The starting design is an antibody Fv modelled against a C-type cytochrome from unclassified Betaproteobacteria, with VH gripping one target loop and VL reaching the residues on either side. All structures and effects on binding described here come from computational prediction, not laboratory tests.

Target sequence: MRQIGLIAVLAGLGWTPLVHAQAEAVLKKDGCLKCHSVSAEKDGPSYKSVATKYKGNKEAMGKLEGELKKGMVGDKKHAAFKGSDAELKQVVEYILSR

Starting design: VH: EVQLEQSGAELMKPGASVKISCKATGYTFTGHIMEWIKQRPGHSLEWIGEIDPEDGSTYYNEKVKGKVTFTADASSNTAYMQLSSLTSEDSAVYYCARVEFDGRYWGQGTTLTVSS VL: DIELTQSPATLSVTPGDSVSLSCRASQSVDFKLHWYQQKSHESPRLLIKYVSNLMSGIPSRFSGSGSGTDFTLSINSVETEDFGVYFCQQRNDYPYTFGGGTKLDIK

Co-folded model of the target and the binder:
Amino acid sequence: MRQIGLIAVLAGLGWTPLVHAQAEAVLKKDGCLKCHSVSAEKDGPSYKSVATKYKGNKEAMGKLEGELKKGMVGDKKHAAFKGSDAELKQVVEYILSR
Amino acid sequence: EVQLEQSGAELMKPGASVKISCKATGYTFTGHIMEWIKQRPGHSLEWIGEIDPEDGSTYYNEKVKGKVTFTADASSNTAYMQLSSLTSEDSAVYYCARVEFDGRYWGQGTTLTVSS
Amino acid sequence: DIELTQSPATLSVTPGDSVSLSCRASQSVDFKLHWYQQKSHESPRLLIKYVSNLMSGIPSRFSGSGSGTDFTLSINSVETEDFGVYFCQQRNDYPYTFGGGTKLDIK
């Protein structure tokens, strides 16, 4: 049992920090961190709050990508994501995993 | 119920230092950015800066660099603002305010009077 | 720093009048412009976030419009509890500056 847990941890370590660093760099570059942080509520909700809100929602990725690309969250105005579609996917995935 | 209770009015002499407190109740203190705002009599509101109570990181308005220091004590759910080298320009009401997406909660204000 | 210029400085009206308050920014603040009401001896109260998003509990007679550098707060049929000072704030760039305020007085 302990060795199975160790194998799973080792398999995750080499990829998770790089994926997080890439998403965090995009969030900073595109100005998202002016209004958001991972854990603290700011002008926008924390990313942990967003992840909790969409927990178990299989459509959350597509919904958030569409809203951020449009610059509308629901019927409220929001900054439009200005990066590539690949970058948008990375940041939404990062936000929802928090 | 969310409440921000600030320390009482202060009467200070020029050159002194003062520390104003803002005690938070009714929410997870470290989960929200805290801001400080100054209002001199008959003047508009002036944003002083903010602190993230979770890690103590701060951002100050350049106009107050060297004058103010923010701290936060998670064990007492209290944010602090210290002002140093007081002058008459520091006489004002000072507010703490909790930042959040759908609203904002303000302390009742602390009146600081700097008089010779 | 982004400067916000509010006009008029004072607006004297009778309850039932409709009014518009102006806030102009020295550079674009996109849609990150917010409105506060402050009554005598009270803390400021957030009315509107992001130009036009009315906060919970704020009467529907309040509305906001504008973009970029020119913004307007409108009050349709002013009520006696609306008298006080109104401030705009930009939160596009640090420091998050406020306008000078518009005092709404009874005529």

Numbering is sequential along each chain, rather than following an antibody scheme. VH Gly31 and Ile33 make backbone hydrogen bonds with target Glu41, VH Phe101 makes one with target Lys42, and VH Glu54 hydrogen-bonds to target Ser39. Target Asp43 forms salt bridges with VH Arg104 and VL Arg91. On the flanks, VL Asp93 pairs with target Lys34, which sits in a helix, and VL Phe31 rests against target Lys77, His78 and Ala79. Each trial is compared with the parent sequence, the best design up to that point.

## Trial 1: CDR-H1 and CDR-L2

Swapping VH glycine 31 to threonine, VH histidine 32 to phenylalanine and VL serine 52 to aspartate improves the modelled interface. Both VH positions keep their contacts with target Glu41, through the backbone at 31 and by packing at 32. VL Asp52 forms a salt bridge with target Lys77, where serine had no steady partner. That charge pair may explain the gain, though no swap is tested alone. All three enter the parent sequence.

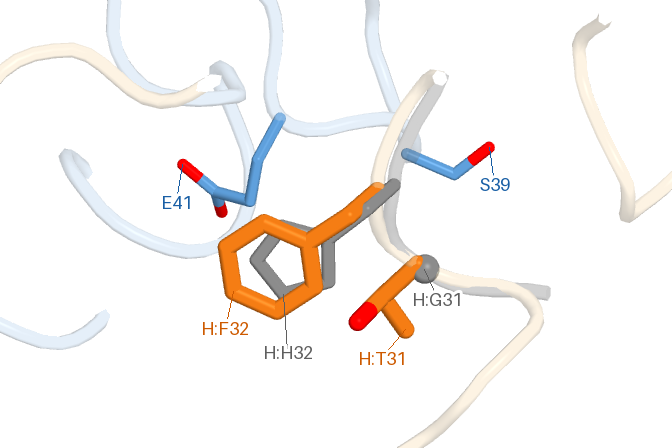
VH glycine 31 to threonine and histidine 32 to phenylalanine near target Ser39 and Glu41, with old side chains gray, new ones orange and target residues blue. Throughout, dashed lines are the polar contacts of just the one model drawn; the text counts only contacts that most of the models share.

## Trial 2: CDR-H2, CDR-H3 and VL framework

With VH glutamate 54 to arginine, VH arginine 104 to glutamate and VL lysine 49 to glutamate, the design falls far behind in the prediction and has no reliable placement. VH Glu54 had hydrogen-bonded to target Ser39, while VH Arg104 paired with target Asp43 and VL Lys49 grazed it. Replacing two positive charges near that aspartate with negative ones probably turns attraction into repulsion.

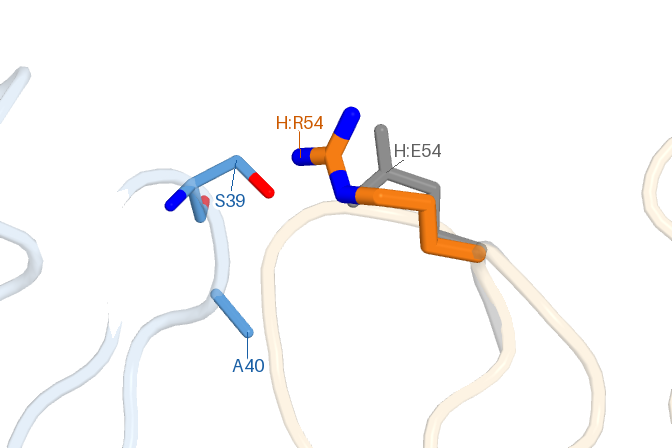
VH glutamate 54 to arginine, laid onto the parent's pose beside target Ser39 and Ala40.

## Trial 3: CDR-H1 and CDR-L3

VH phenylalanine 32 to valine with VL arginine 91 to glutamine is predicted to be severely damaging. The binding mode becomes uncertain, so only the old contacts offer clues. Valine has less surface than phenylalanine to lay against target Glu41, and neutral glutamine cannot reproduce the salt bridge to target Asp43. Either loss could matter.

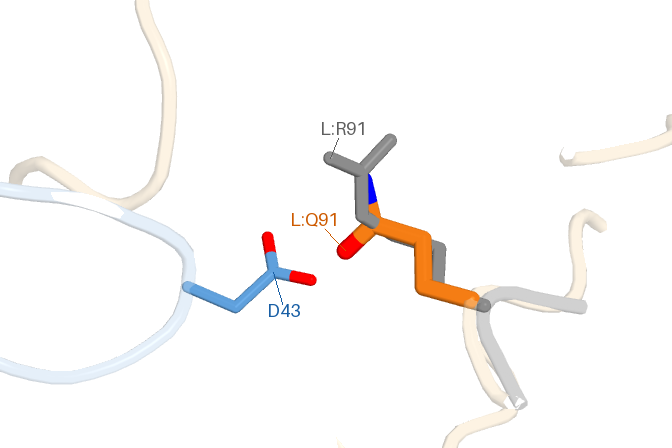
VL arginine 91 to glutamine, superimposed on the parent's pose at target Asp43.

## Trial 4: CDR-H1 and CDR-H3

The variant carrying VH threonine 31 to asparagine and VH glutamate 100 to lysine underperforms in silico, without a dependable pose. VH Thr31 bonded to target Glu41 through its backbone, which asparagine could also do, and VH Glu100 only brushed target Lys42 and Asp43. These contacts do not readily explain the decline.

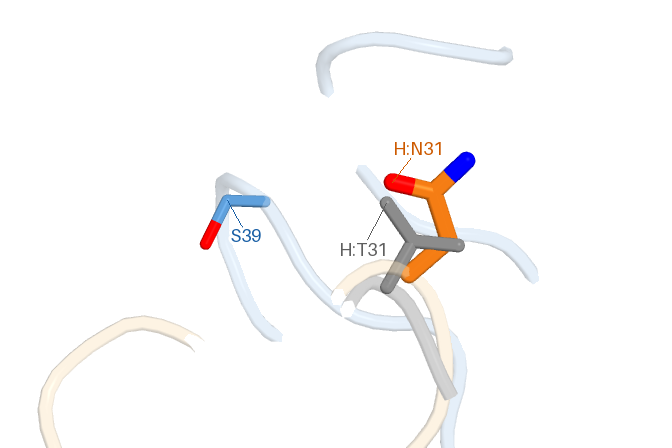
VH threonine 31 to asparagine near target Ser39.

## Trial 5: CDR-H1 and CDR-H3

The modelled interface deteriorates after swapping VH phenylalanine 32 to glutamine and VH glutamate 100 to serine. No clear pose emerges. Since VH Glu100 made little contact, losing the ring against target Glu41 is a plausible cause. That would fit trial 3, though both trials include a second swap.

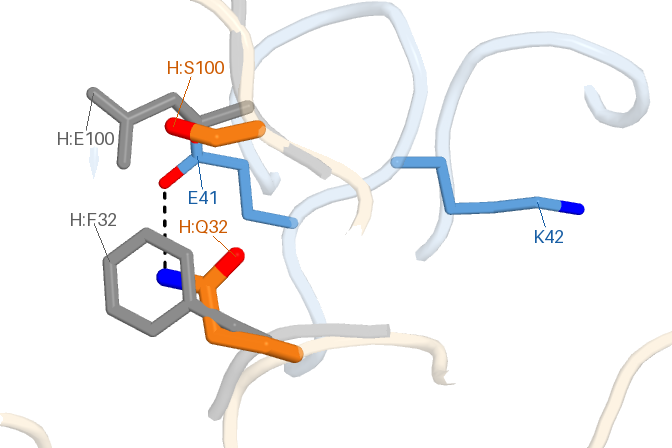
VH phenylalanine 32 to glutamine and glutamate 100 to serine, with target Glu41 and Lys42.

## Trial 6: CDR-H1 and CDR-L2

VH isoleucine 33 to leucine and VL tyrosine 50 to methionine are predicted to be tolerated, with no net change. VH Leu33 still touches target Lys42 but loses the Ala40 contact and the backbone bond to Glu41. VL position 50 goes from grazing target Asp43 to grazing Lys77. VH Glu54 releases target Ser39, while VL Asn53 gains a possibly compensating bond to the target Lys77 backbone. The parent sequence stays.

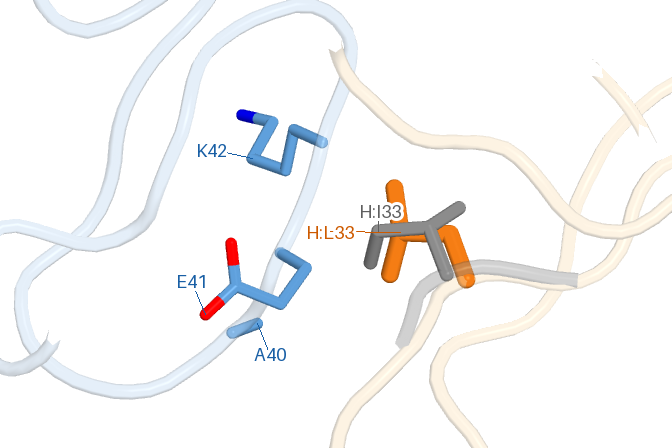
VH isoleucine 33 to leucine beside target Ala40, Glu41 and Lys42.

## Trial 7: CDR-H3 and CDR-L3

Together, VH phenylalanine 101 to glutamate, VH aspartate 102 to tyrosine and VL arginine 91 to serine are predicted to destabilize the complex. The variant cannot be placed with confidence. VH Phe101 had covered target Asp43, Gly44, Pro45 and Lys76, whereas VH Asp102 only skimmed Lys76. Adding an acid near target Asp43 while removing its partner, VL Arg91, is likely unfavorable.

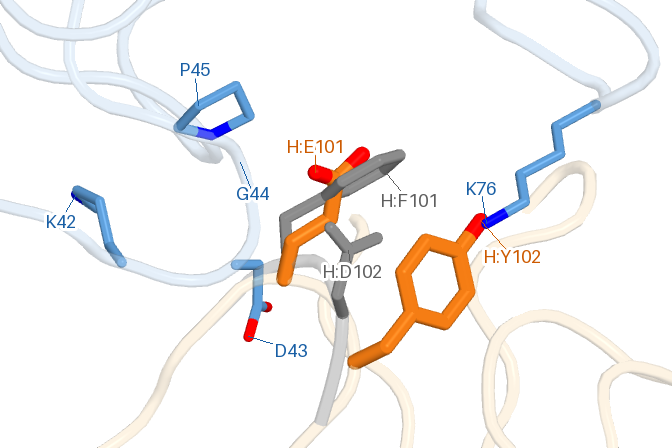
VH phenylalanine 101 to glutamate and aspartate 102 to tyrosine, with target Lys42 through Pro45 and Lys76.

## Trial 8: CDR-H3 and CDR-L3

Swapping VH aspartate 102 to leucine, VH arginine 104 to phenylalanine and VL aspartate 93 to proline makes the design underperform badly in silico, with no trustworthy pose. Two salt bridges become impossible at once: VH Arg104 with target Asp43, and VL Asp93 with target Lys34. Nonpolar replacements probably suit this charged surface poorly, and proline may also distort CDR-L3.

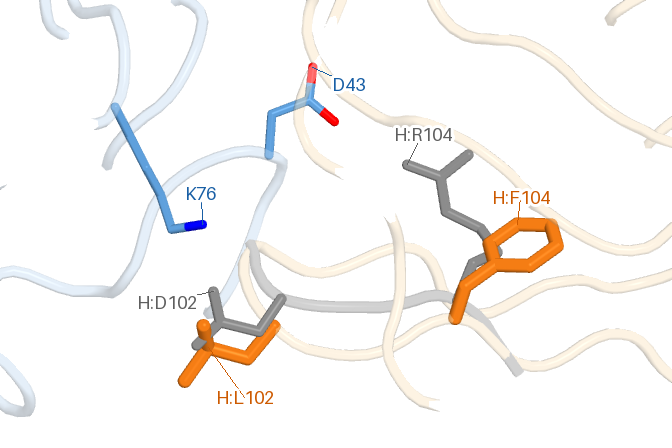
VH arginine 104 to phenylalanine and aspartate 102 to leucine near target Asp43 and Lys76.

## Trial 9: CDR-H3, VL framework and CDR-L3

VH valine 99 to threonine, VL lysine 49 to tryptophan and VL tyrosine 96 to tryptophan come out level in the prediction. VH Thr99 keeps target Asp43 but loses Lys42. VL Trp49 now leans on target Lys76, and VL position 96 remains marginal. Elsewhere, VH Phe101 leaves target Gly44 and Pro45, VH Arg104 loses its salt bridge, and VH Glu35 comes near the like charge of target Asp43. The contacts do not explain why this costs so little. None of the swaps is kept.

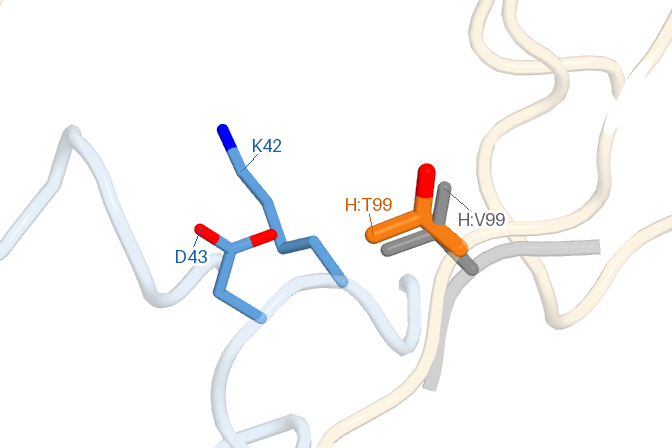
VH valine 99 to threonine beside target Lys42 and Asp43.

## Trial 10: CDR-H1, CDR-H3 and CDR-L3

The combination of VH isoleucine 33 to tyrosine, VH glutamate 100 to serine and VL asparagine 92 to aspartate outperforms the parent sequence in silico. The larger VH Tyr33 preserves isoleucine's contacts and also reaches target Ser37. VH Ser100 stays peripheral, and VL position 92 loses a backbone hydrogen bond to target Lys34.

Nearby, VH Glu50 gains a salt bridge with target Lys42, VH Phe101 trades packing on target Asp43 for packing and a backbone bond with Glu41, and VL Asn53 slips away from target Lys76. A fuller grip on the loop may account for the gain, and all three swaps carry forward.

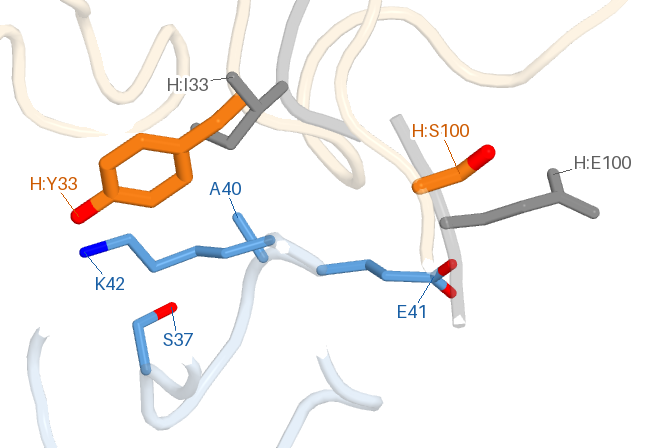
VH isoleucine 33 to tyrosine and glutamate 100 to serine, with target Ser37, Ala40, Glu41 and Lys42.

## Trial 11: CDR-H3 and CDR-L2

Swapping VH serine 100 to glutamate and VL asparagine 53 to leucine makes little difference in the prediction. Neither position had more than a glancing contact, and neither gains one. VH Phe101 loses its hold on target Glu41 and Gly44 at no evident cost, suggesting that serine was not the main source of the previous gain. The parent sequence is retained.

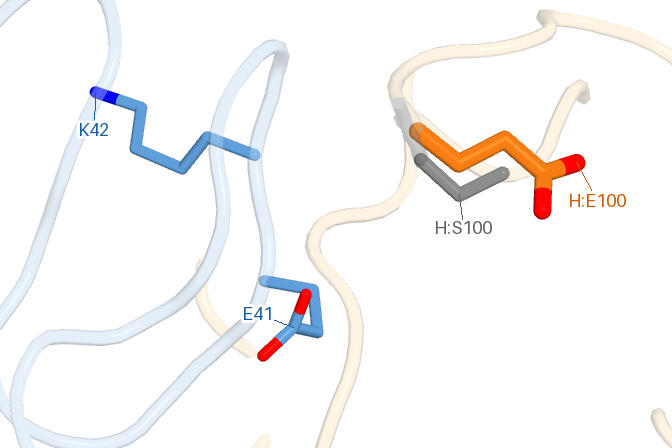
VH serine 100 to glutamate near target Glu41 and Lys42.

## Trial 12: CDR-H2, CDR-L2 and CDR-L3

The modelled interface deteriorates sharply with VH glutamate 50 to leucine, VL tyrosine 50 to leucine and VL arginine 91 to lysine. No convincing pose remains. Leucine cannot replace the VH Glu50 salt bridge to target Lys42, while VL Tyr50 had only grazed target Asp43. VL Lys91 keeps the charge but lacks arginine's flat, multiply hydrogen-bonding tip, which may fit that aspartate better.

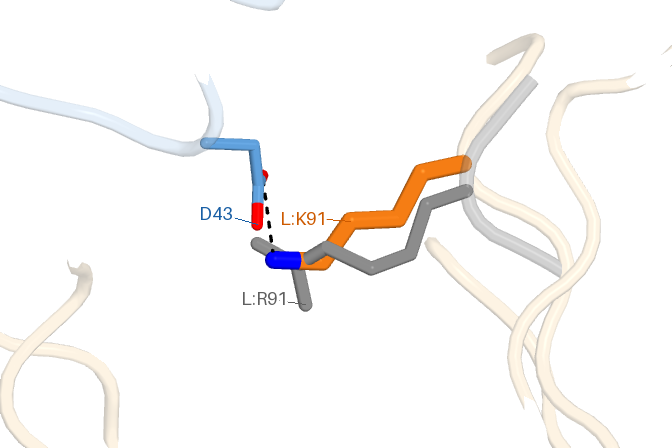
VL arginine 91 to lysine at target Asp43.

## Trial 13: CDR-H1 and CDR-H3

VH threonine 31 to glycine with VH phenylalanine 101 to valine comes out ahead in the prediction. VH Gly31 keeps the backbone bond to target Glu41. VH Val101 still bonds to target Glu41 and nestles against it, Gly44 and Pro45, although the backbone bond to Lys42 goes. A compact hydrophobe seems sufficient here, but the contacts do not explain the gain. Both swaps join the parent sequence.

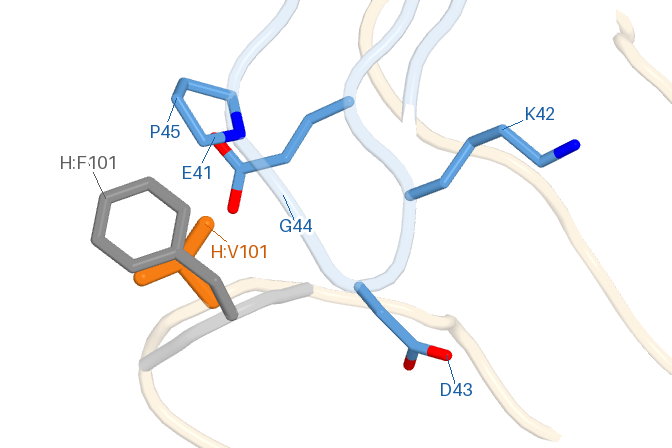
VH phenylalanine 101 to valine along target Glu41 through Pro45.

## Trial 14: CDR-H1 and CDR-L2

Swapping VH tyrosine 33 to valine and VL valine 51 to alanine is predicted to be damaging. VH Val33 retains the backbone bond to target Glu41 and the Lys42 contact, but no longer reaches Ser37 or Ala40. VL position 51 has no steady target contact either way, so the lost ring is the likelier cause, though an indirect effect remains possible.

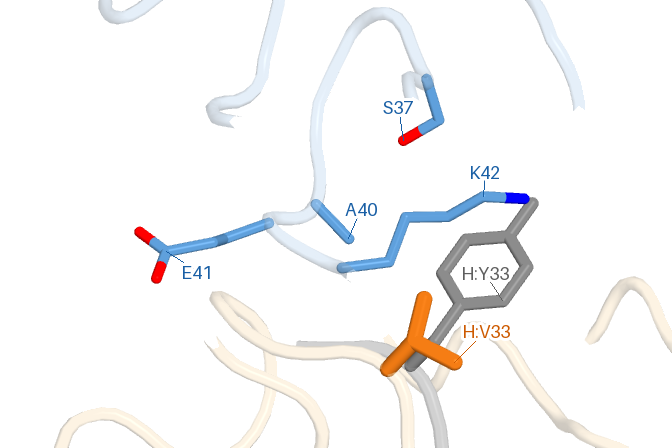
VH tyrosine 33 to valine, with target Ser37, Ala40, Glu41 and Lys42.

## Trial 15: CDR-H2, CDR-H3 and CDR-L3

VH aspartate 52 to glutamate, VH serine 100 to glycine and VL tyrosine 96 to phenylalanine are predicted to be neutral overall. The longer VH Glu52 settles against target Ala40, VH Gly100 gains a backbone bond with target Lys42, and VL Lys49 bonds to the target Asp43 backbone. VL Phe96, lacking the hydroxyl, loses a bond to the target Lys34 backbone. These changes may cancel, and the parent sequence stands.

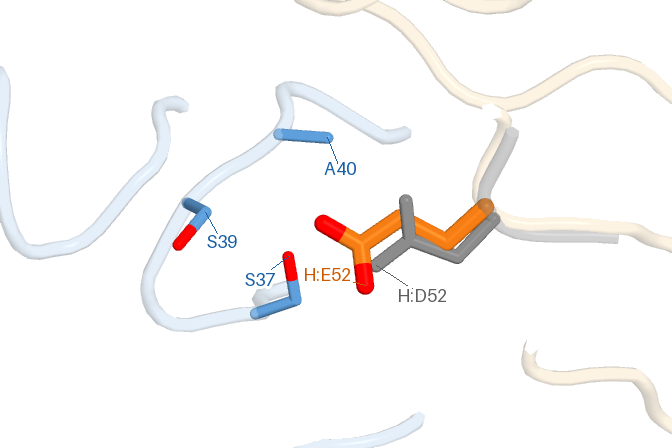
VH aspartate 52 to glutamate near target Ser37, Ser39 and Ala40.

## The final design and the target's preferences

The best design comes from trial 13. It differs from the start by VH Phe32, Tyr33, Ser100 and Val101, and VL Asp52 and Asp92. It far outperforms the start in silico, with moderate confidence in its modelled interface.

Final design: VH: EVQLEQSGAELMKPGASVKISCKATGYTFTGFYMEWIKQRPGHSLEWIGEIDPEDGSTYYNEKVKGKVTFTADASSNTAYMQLSSLTSEDSAVYYCARVSVDGRYWGQGTTLTVSS VL: DIELTQSPATLSVTPGDSVSLSCRASQSVDFKLHWYQQKSHESPRLLIKYVDNLMSGIPSRFSGSGSGTDFTLSINSVETEDFGVYFCQQRDDYPYTFGGGTKLDIK

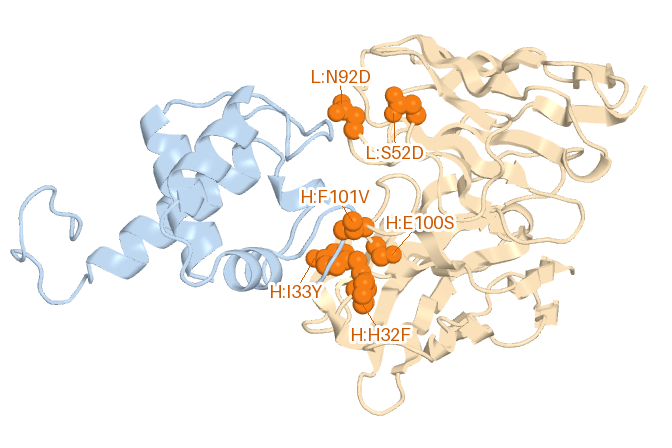
The final complex, with the target pale blue, the binder pale orange and side chains that differ from the start as orange spheres.

The predictions favor a close grip on the target loop from Ser37 to Pro45. Backbone bonds from VH 31, 33 and 101 hold target Glu41, supported by aromatic rings at VH 32 and 33 and a hydrophobe at VH 101, where valine is enough. VL Phe31 covers target Lys77 through Ala79.

They also favor complementary charges: arginines at VL 91 and VH 104 for target Asp43, VH Glu50 for target Lys42, and VL Asp93 for target Lys34. Every variant replacing VL Arg91 falls behind, although always alongside other swaps. The early salt bridge from VL Asp52 is not among the final contacts, and VH 100 accepts glutamate, serine or glycine.

The predictions argue against swapping in acids near target Asp43, replacing salt-bridge partners with nonpolar residues, or shrinking the CDR-H1 rings to valine.